# Reshaping a minibinder against a VOC family protein

The starting design is a helical minibinder of 94 residues that sits mainly against the loops of its target, a VOC family protein from Actinomycetota. All structures and effects on binding described here are computed predictions, not measurements.

Target sequence, possibly one domain of the protein: MAVRRIMPYHESLDFEATRTFYTRVLGLEEASFGGGYIGFGSGQAQVVFAPPGVEPVLPDMGVDVDSREAVDAAHSEAVRAGHEVIYGPVDEPWGVRRFFVRDPHGVVISVLAHD

Starting binder: SMLELIDRLVAENGEELIEALRDWVEEDTPDAGDPIVIMLKRDVRAYLPFIAKAKSPEDRRERLRIAMRNLRSVPEFRGYVDEFVERFARRVGL

The predicted pose of the binder on its target:
Amino acid sequence: MAVRRIMPYHESLDFEATRTFYTRVLGLEEASFGGGYIGFGSGQAQVVFAPPGVEPVLPDMGVDVDSREAVDAAHSEAVRAGHEVIYGPVDEPWGVRRFFVRDPHGVVISVLAHD
Amino acid sequence: SMLELIDRLVAENGEELIEALRDWVEEDTPDAGDPIVIMLKRDVRAYLPFIAKAKSPEDRRERLRIAMRNLRSVPEFRGYVDEFVERFARRVGL
């Protein structure tokens, strides 16, 4: 399993204000993320913003892995080791396979792969 | 502009617009299986309780404005949102 990127997740009540800050102040480019999220990045660096309430628990970060099989392997290990799986694994209609897991510090992680 | 129309509809027809959003989410349309429509309806369903938690009529209108503008701000949703807004505007006489 190879991790492509780690992405902080935040909620935004004002996508236009978020876009203005991240593109004008930080110089990031808007990136398509799917699922109603907006994202901003440069190379492998990316930050992602969700509308309020779209997830059962909004992850603190996403861990983008290189295959759907890697998502399943991470899920199997999380279950074997007794970690709390909050959601999934599922194939989302926007072309992502993902599950949410809570780490030993209470951090919620979305483990995901694109097609 | 579409944003000005949205702001006007929120200010003048906010409660009717909220009900139209509820109806839209439940509407059985030929494109109901389209992944973009599924994602859009999921986001609308999330905004409805957010709007419902408002503590004043002014807060309720602001939350509705946030919802409409954020939904429209997603490039894949923009066409669907603009069509919905135009249809609603015609229904209320704008």

The binder's helix 2 lays I38, M39, R42, D43, A46, Y47 and F50 across target P93, W94, G35, the P51–E55 loop and L13. From helix 3, I66, N70 and S73 meet the target stretch from S12 to R19, and the binder's V74 and F77 follow, covering target G36. Each variant is built on the current lead, the best design so far, and compared with it.

## 1. Y47M

With Y47M, the predicted association with the target deteriorates sharply. The binder's Y47, on helix 2, rests against target P51 and P52, and aromatic rings often stack well on prolines. Losing that fit may be the cause, but the variant cannot be placed reliably, so the methionine's contacts are unknown.

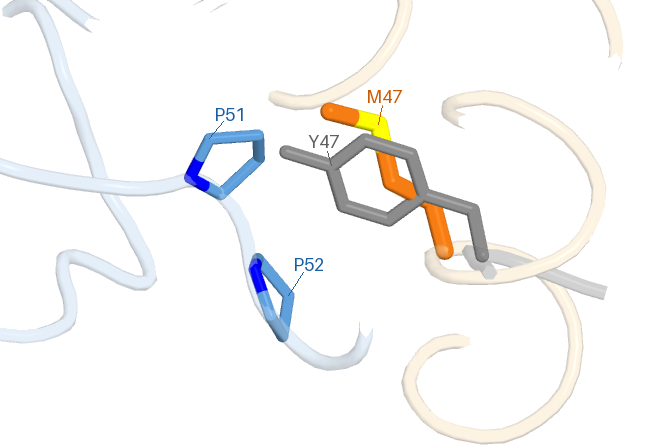
Y47M beside target P51 and P52, with the old side chain gray, the new one orange and target residues blue. Each close-up shows one of several predicted models, with close polar atoms joined by dashes; a bond that most other predictions lack is treated as absent in the text.

## 2. N70I

For N70I, the computed call is much worse. On helix 3, N70 hydrogen-bonds to the backbone of target S12 and F15 and lies against target D14 and F15. The variant has no dependable bound structure, but an isoleucine side chain cannot make those bonds, a likely reason for the loss.

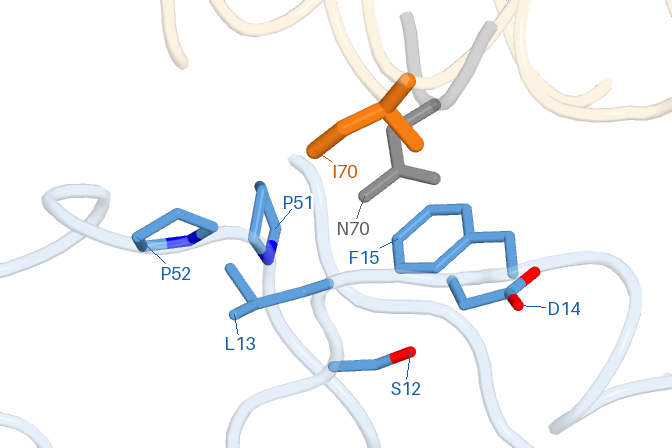
N70I with target S12 through F15, P51 and P52.

## 3. S73R

The S73R variant is predicted to bind worse. At the end of helix 3, S73 touches target F15 and hydrogen-bonds to target E16 and R19, also engaging R19 through its own backbone. Arginine could in principle pair with the glutamate, but it may be too long, or be repelled by target R19. Where this variant sits is uncertain.

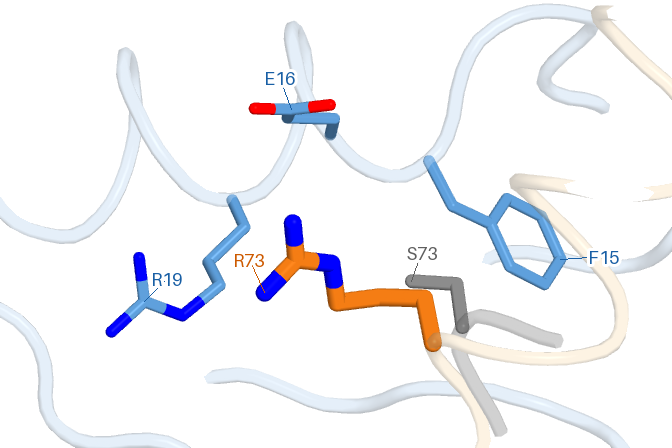
S73R with target F15, E16 and R19.

## 4. P35N

Against the current lead, the predicted outcome for P35N is a loss. P35 lies in the binder loop before helix 2 and contacts target P93. Asparagine is more polar and allows more backbone motion, either of which might loosen this edge, although the modelled complex is too uncertain to tell.

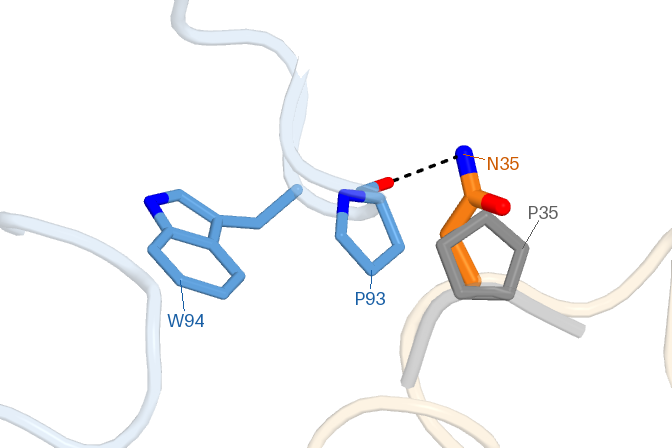
P35N near target P93 and W94.

## 5. S73Y

With S73Y, modelled binding deteriorates greatly, and no trustworthy placement emerges. Tyrosine keeps a hydroxyl but holds it far beyond the spot from which serine reaches target E16 and R19. Together with S73R, this suggests that the position has little tolerance for bulk.

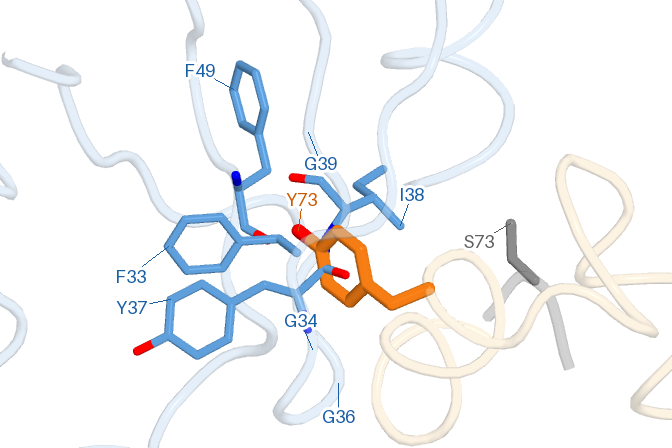
S73Y laid onto the earlier design's pose, with target residues including F33, G36, Y37 and I38.

## 6. P49R

For P49R, the computed call is better. The binder's P49, in helix 2, has no consistent target contact, whereas R49 just brushes target G53 and V54. Meanwhile, binder P35 eases away from target P93, and binder A46 from target G53.

These contacts hardly explain a gain. Proline lacks the backbone NH that the middle of a helix needs, so replacing it may help helix 2 settle. P49R is carried forward into the current lead.

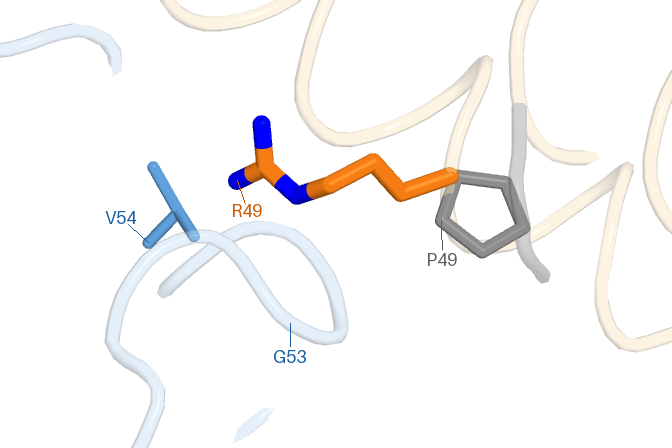
P49R beside target G53 and V54.

## 7. N70S

The N70S variant is expected to bind worse. Serine still touches target F15 and bonds to its backbone, but the bond to target S12 disappears. Nearby, binder S73 loses its contact with target F15 and its bond to target E16, and binder I66 shifts from target L13 to D14. Added contacts from binder P35 to target P93 and binder D43 to target P51 do not compensate. Serine is probably too short to bridge this stretch of backbone.

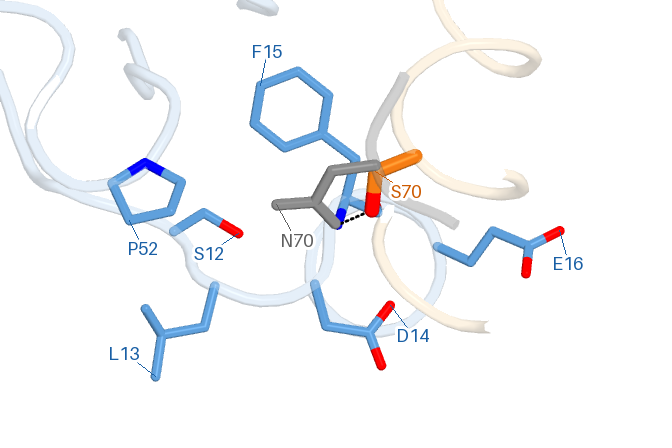
N70S with target S12 through E16 and P52.

## 8. E4D

Relative to the current lead, E4D is a predicted wash. Neither acid makes a lasting target contact from this helix 1 position, so shortening the side chain while keeping its charge plausibly matters little. The lead retains E4.

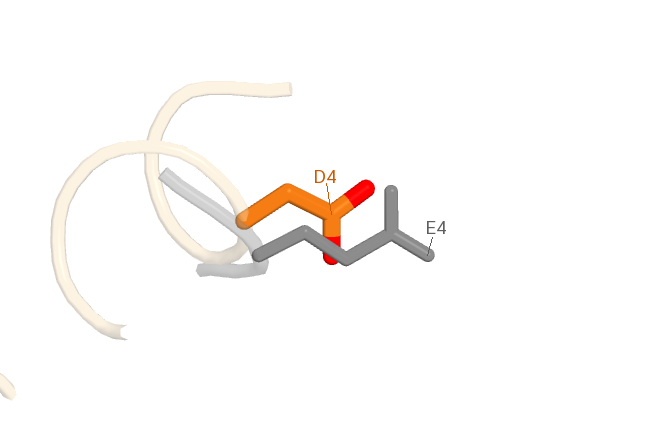
E4D, with no target residue close enough to be drawn.

## 9. P35F

With P35F, the predicted association weakens severely. In the current lead, P35 only grazes target P93, and the variant cannot be positioned with confidence. Since both a polar and an aromatic replacement fare poorly, proline may matter more for shaping the binder's loop than for touching the target.

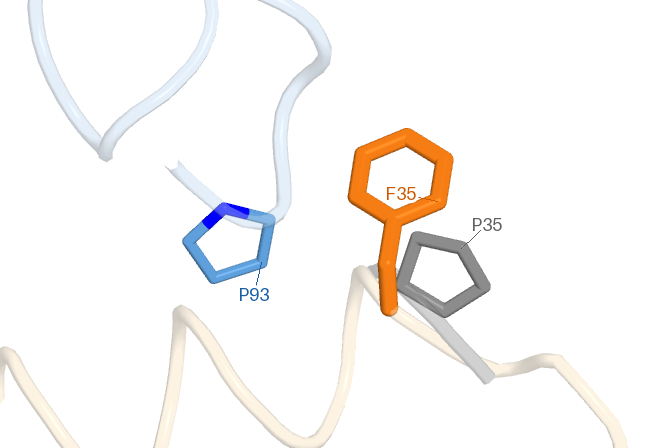
P35F beside target P93.

## 10. R42E

For R42E, the computed verdict is far worse. From helix 2, R42 forms a salt bridge with target E55, bonds to the backbone of target G35 and leans on target V54 and W94. It also lies near the positive target R98, which might seem to invite an acid. The variant's placement is unresolved, but trading attraction to target E55 for repulsion probably outweighs any such benefit.

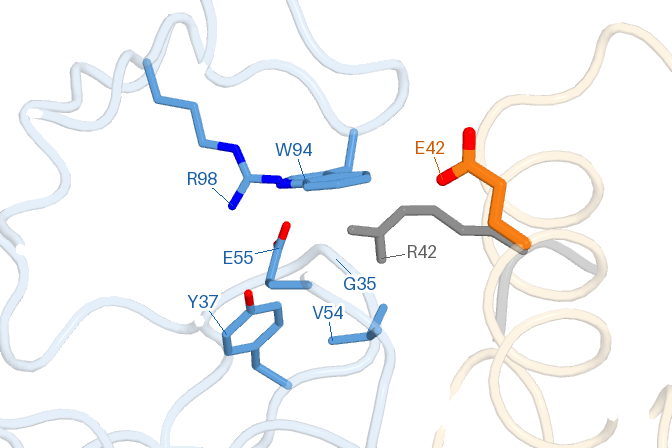
R42E among target G35, Y37, V54, E55, W94 and R98.

## 11. Y47H

The Y47H variant is predicted to bind less well. Histidine still lies against target P51 and P52, while binder D43 gains contact with target G36 and binder A46 with target G53. Across the interface, however, binder S73 loses hydrogen bonds to target E16 and R19. The smaller ring may seat the binder differently, at a cost some distance from the substitution.

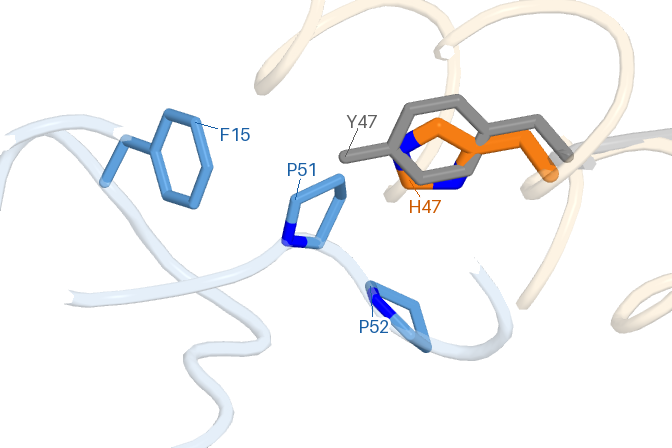
Y47H with target F15, P51 and P52.

## 12. F77M

The modelled outcome for F77M is about level with the current lead. F77, on helix 4, covers target G36, which methionine only skims, and binder R42 gains a bond to the backbone of target V54. The ring appears dispensable here, but the substitution is not kept.

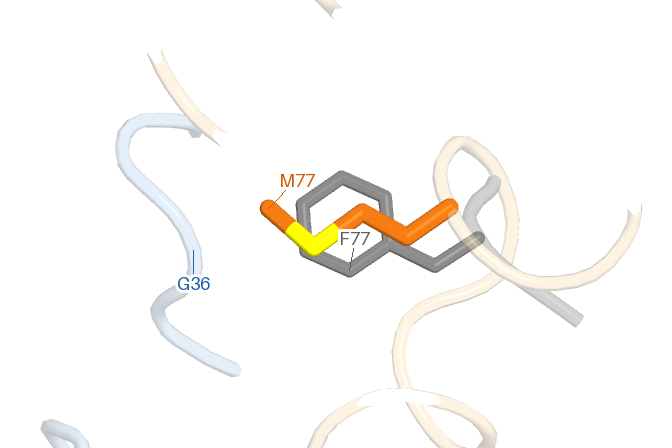
F77M next to target G36.

## 13. D43N

With D43N, the predicted association improves. On helix 2, D43 makes only glancing contact with target G35, G36, P51 and V54, whereas N43 hydrogen-bonds to the backbone of target G35. Asparagine is about the size of aspartate but can donate a hydrogen bond to a carbonyl, and it costs less to shield from water. Both properties probably suit this uncharged patch. D43N joins P49R in the current lead.

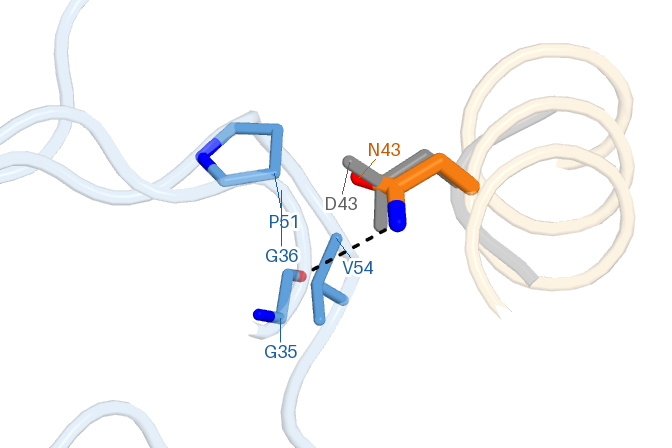
D43N among target G35, G36, P51 and V54.

## 14. Y47M

For Y47M on the current lead, the computed call is no real difference. Tyrosine's contacts with target P51 and P52 vanish, and methionine makes no persistent ones of its own. The same substitution is very costly in the starting design, so P49R and D43N, separately or together, seem to reduce dependence on this ring. An outcome thus depends on the surrounding sequence. Y47 stays.

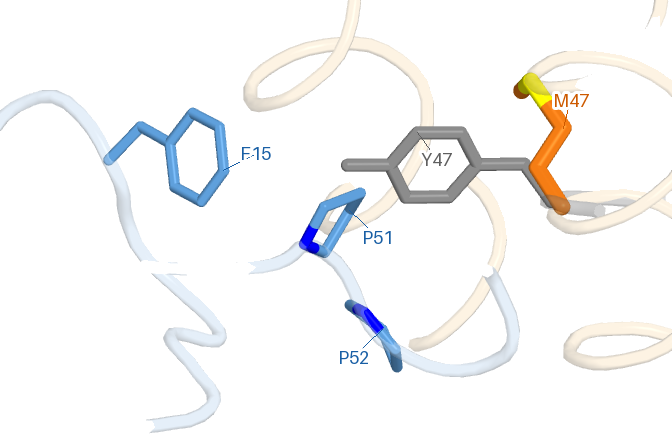
Y47M with target F15, P51 and P52.

## 15. A46R

The A46R variant is predicted to bind about as well as the current lead. On helix 2, alanine touches target V54, and arginine extends the contact to target P51 and G53. Salt bridges also appear from binder R49 to target E55 and binder R78 to target E16. The added contacts bring no clear gain, perhaps because ordering and desolvating long charged side chains has a price. A46 remains.

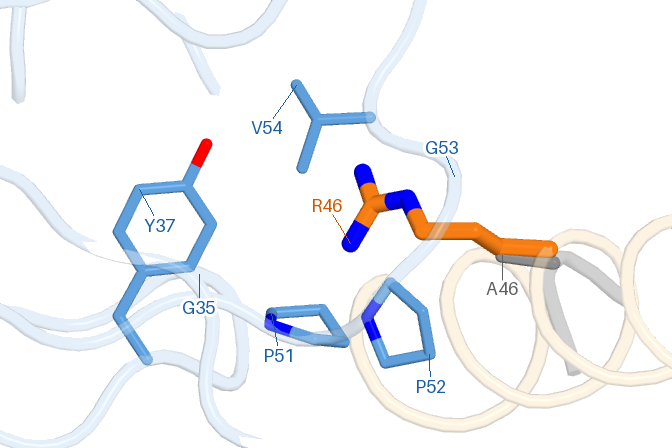
A46R with target G35, Y37 and P51 through V54.

## 16. M39P

Compared with the current lead, M39P gives a large predicted gain. Like methionine, proline nestles against target G35 and W94. The new contacts lie further along helix 2: R42 now presses on target V54 and bonds to its backbone, and R49 bonds to the backbone of target G53.

Position 39 is near the start of the helix, where proline is more easily accommodated than in the middle. Its rigid ring may set the helix at an angle that suits the target loop. M39P is carried forward with D43N and P49R.

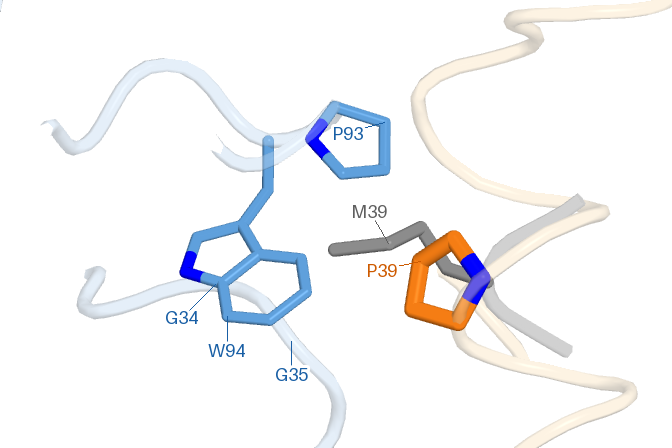
M39P among target G34, G35, P93 and W94.

## 17. R42Q

With R42Q, the modelled association deteriorates. Arginine's salt bridge to target E55 is lost, along with its contact and backbone bond to target V54, and glutamine merely grazes target W94. Both the neutral and the acidic replacement remove the like charge near target R98, yet both lose, suggesting that arginine's reach and charge are worth that repulsion.

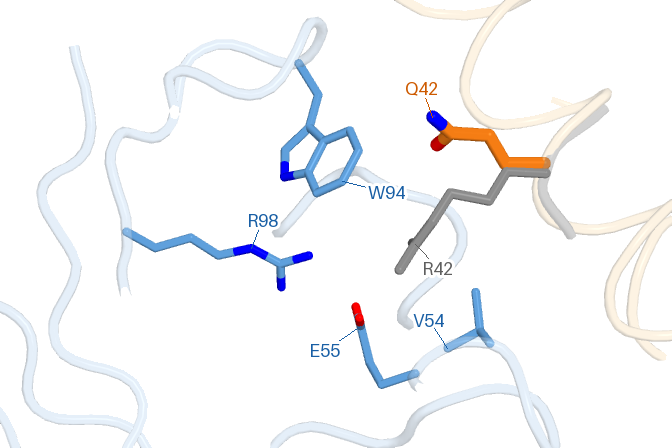
R42Q with target V54, E55, W94 and R98.

## 18. V74I

For V74I, the computed call is much worse. In the loop after helix 3, V74 fits against target F15 and G36, and isoleucine keeps only the F15 contact. Its binder neighbor S73 also loses contact with target F15 and the bond to target E16. One extra methylene group seems enough to disturb a snug fit.

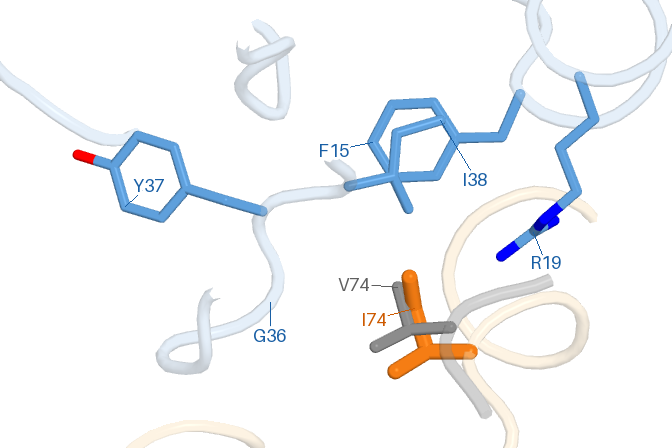
V74I with target F15, R19, G36, Y37 and I38.

## 19. N70D

The N70D variant is expected to bind worse. Aspartate keeps the bond to the backbone of target F15, loses the one to target S12 and brings a negative charge against target D14. Binder S73 also loses its contacts with target F15 and E16, including the hydrogen bond to E16. Charge repulsion and the missing amide donor are both plausible causes.

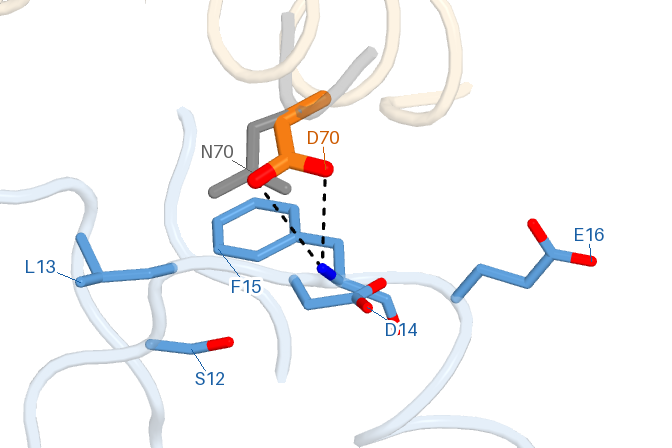
N70D with target S12 through E16.

## The final design and what the target wants

The best design carries M39P, D43N and P49R. Its interface is modelled with confidence, and it is predicted to bind far better than the starting design.

Final binder: SMLELIDRLVAENGEELIEALRDWVEEDTPDAGDPIVIPLKRNVRAYLRFIAKAKSPEDRRERLRIAMRNLRSVPEFRGYVDEFVERFARRVGL

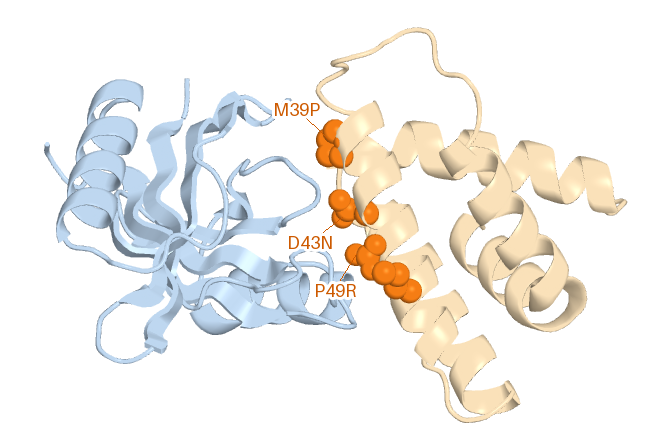
The whole final complex, with the target pale blue, the binder pale orange and the side chains that differ from the start as orange spheres.

The predictions favor a binder that hydrogen-bonds to the exposed backbone of the target's loops. On helix 2, that means a neutral amide at 43 for target G35, arginine at 42 for target V54 and the charge of E55, and arginine rather than proline at 49, beside target G53. Proline is favored at binder positions 35 and 39, near target P93 and W94, probably for the shape it imposes.

Around target F15, the predictions favor a precise fit of compact binder side chains: asparagine at 70 to bridge the backbone, serine at 73 for target E16 and R19, and valine at 74. Tyrosine at 47 is the safest partner tried for target P51 and P52, although methionine is tolerated once N43 and R49 are present. Binder positions 4, 46 and 77 accept the substitutions tried without benefit.

The changes to avoid, by these predictions, are removing the positive charge at 42, replacing the proline at 35, putting histidine at 47, giving up the amide at 70 and adding bulk at 73 or 74.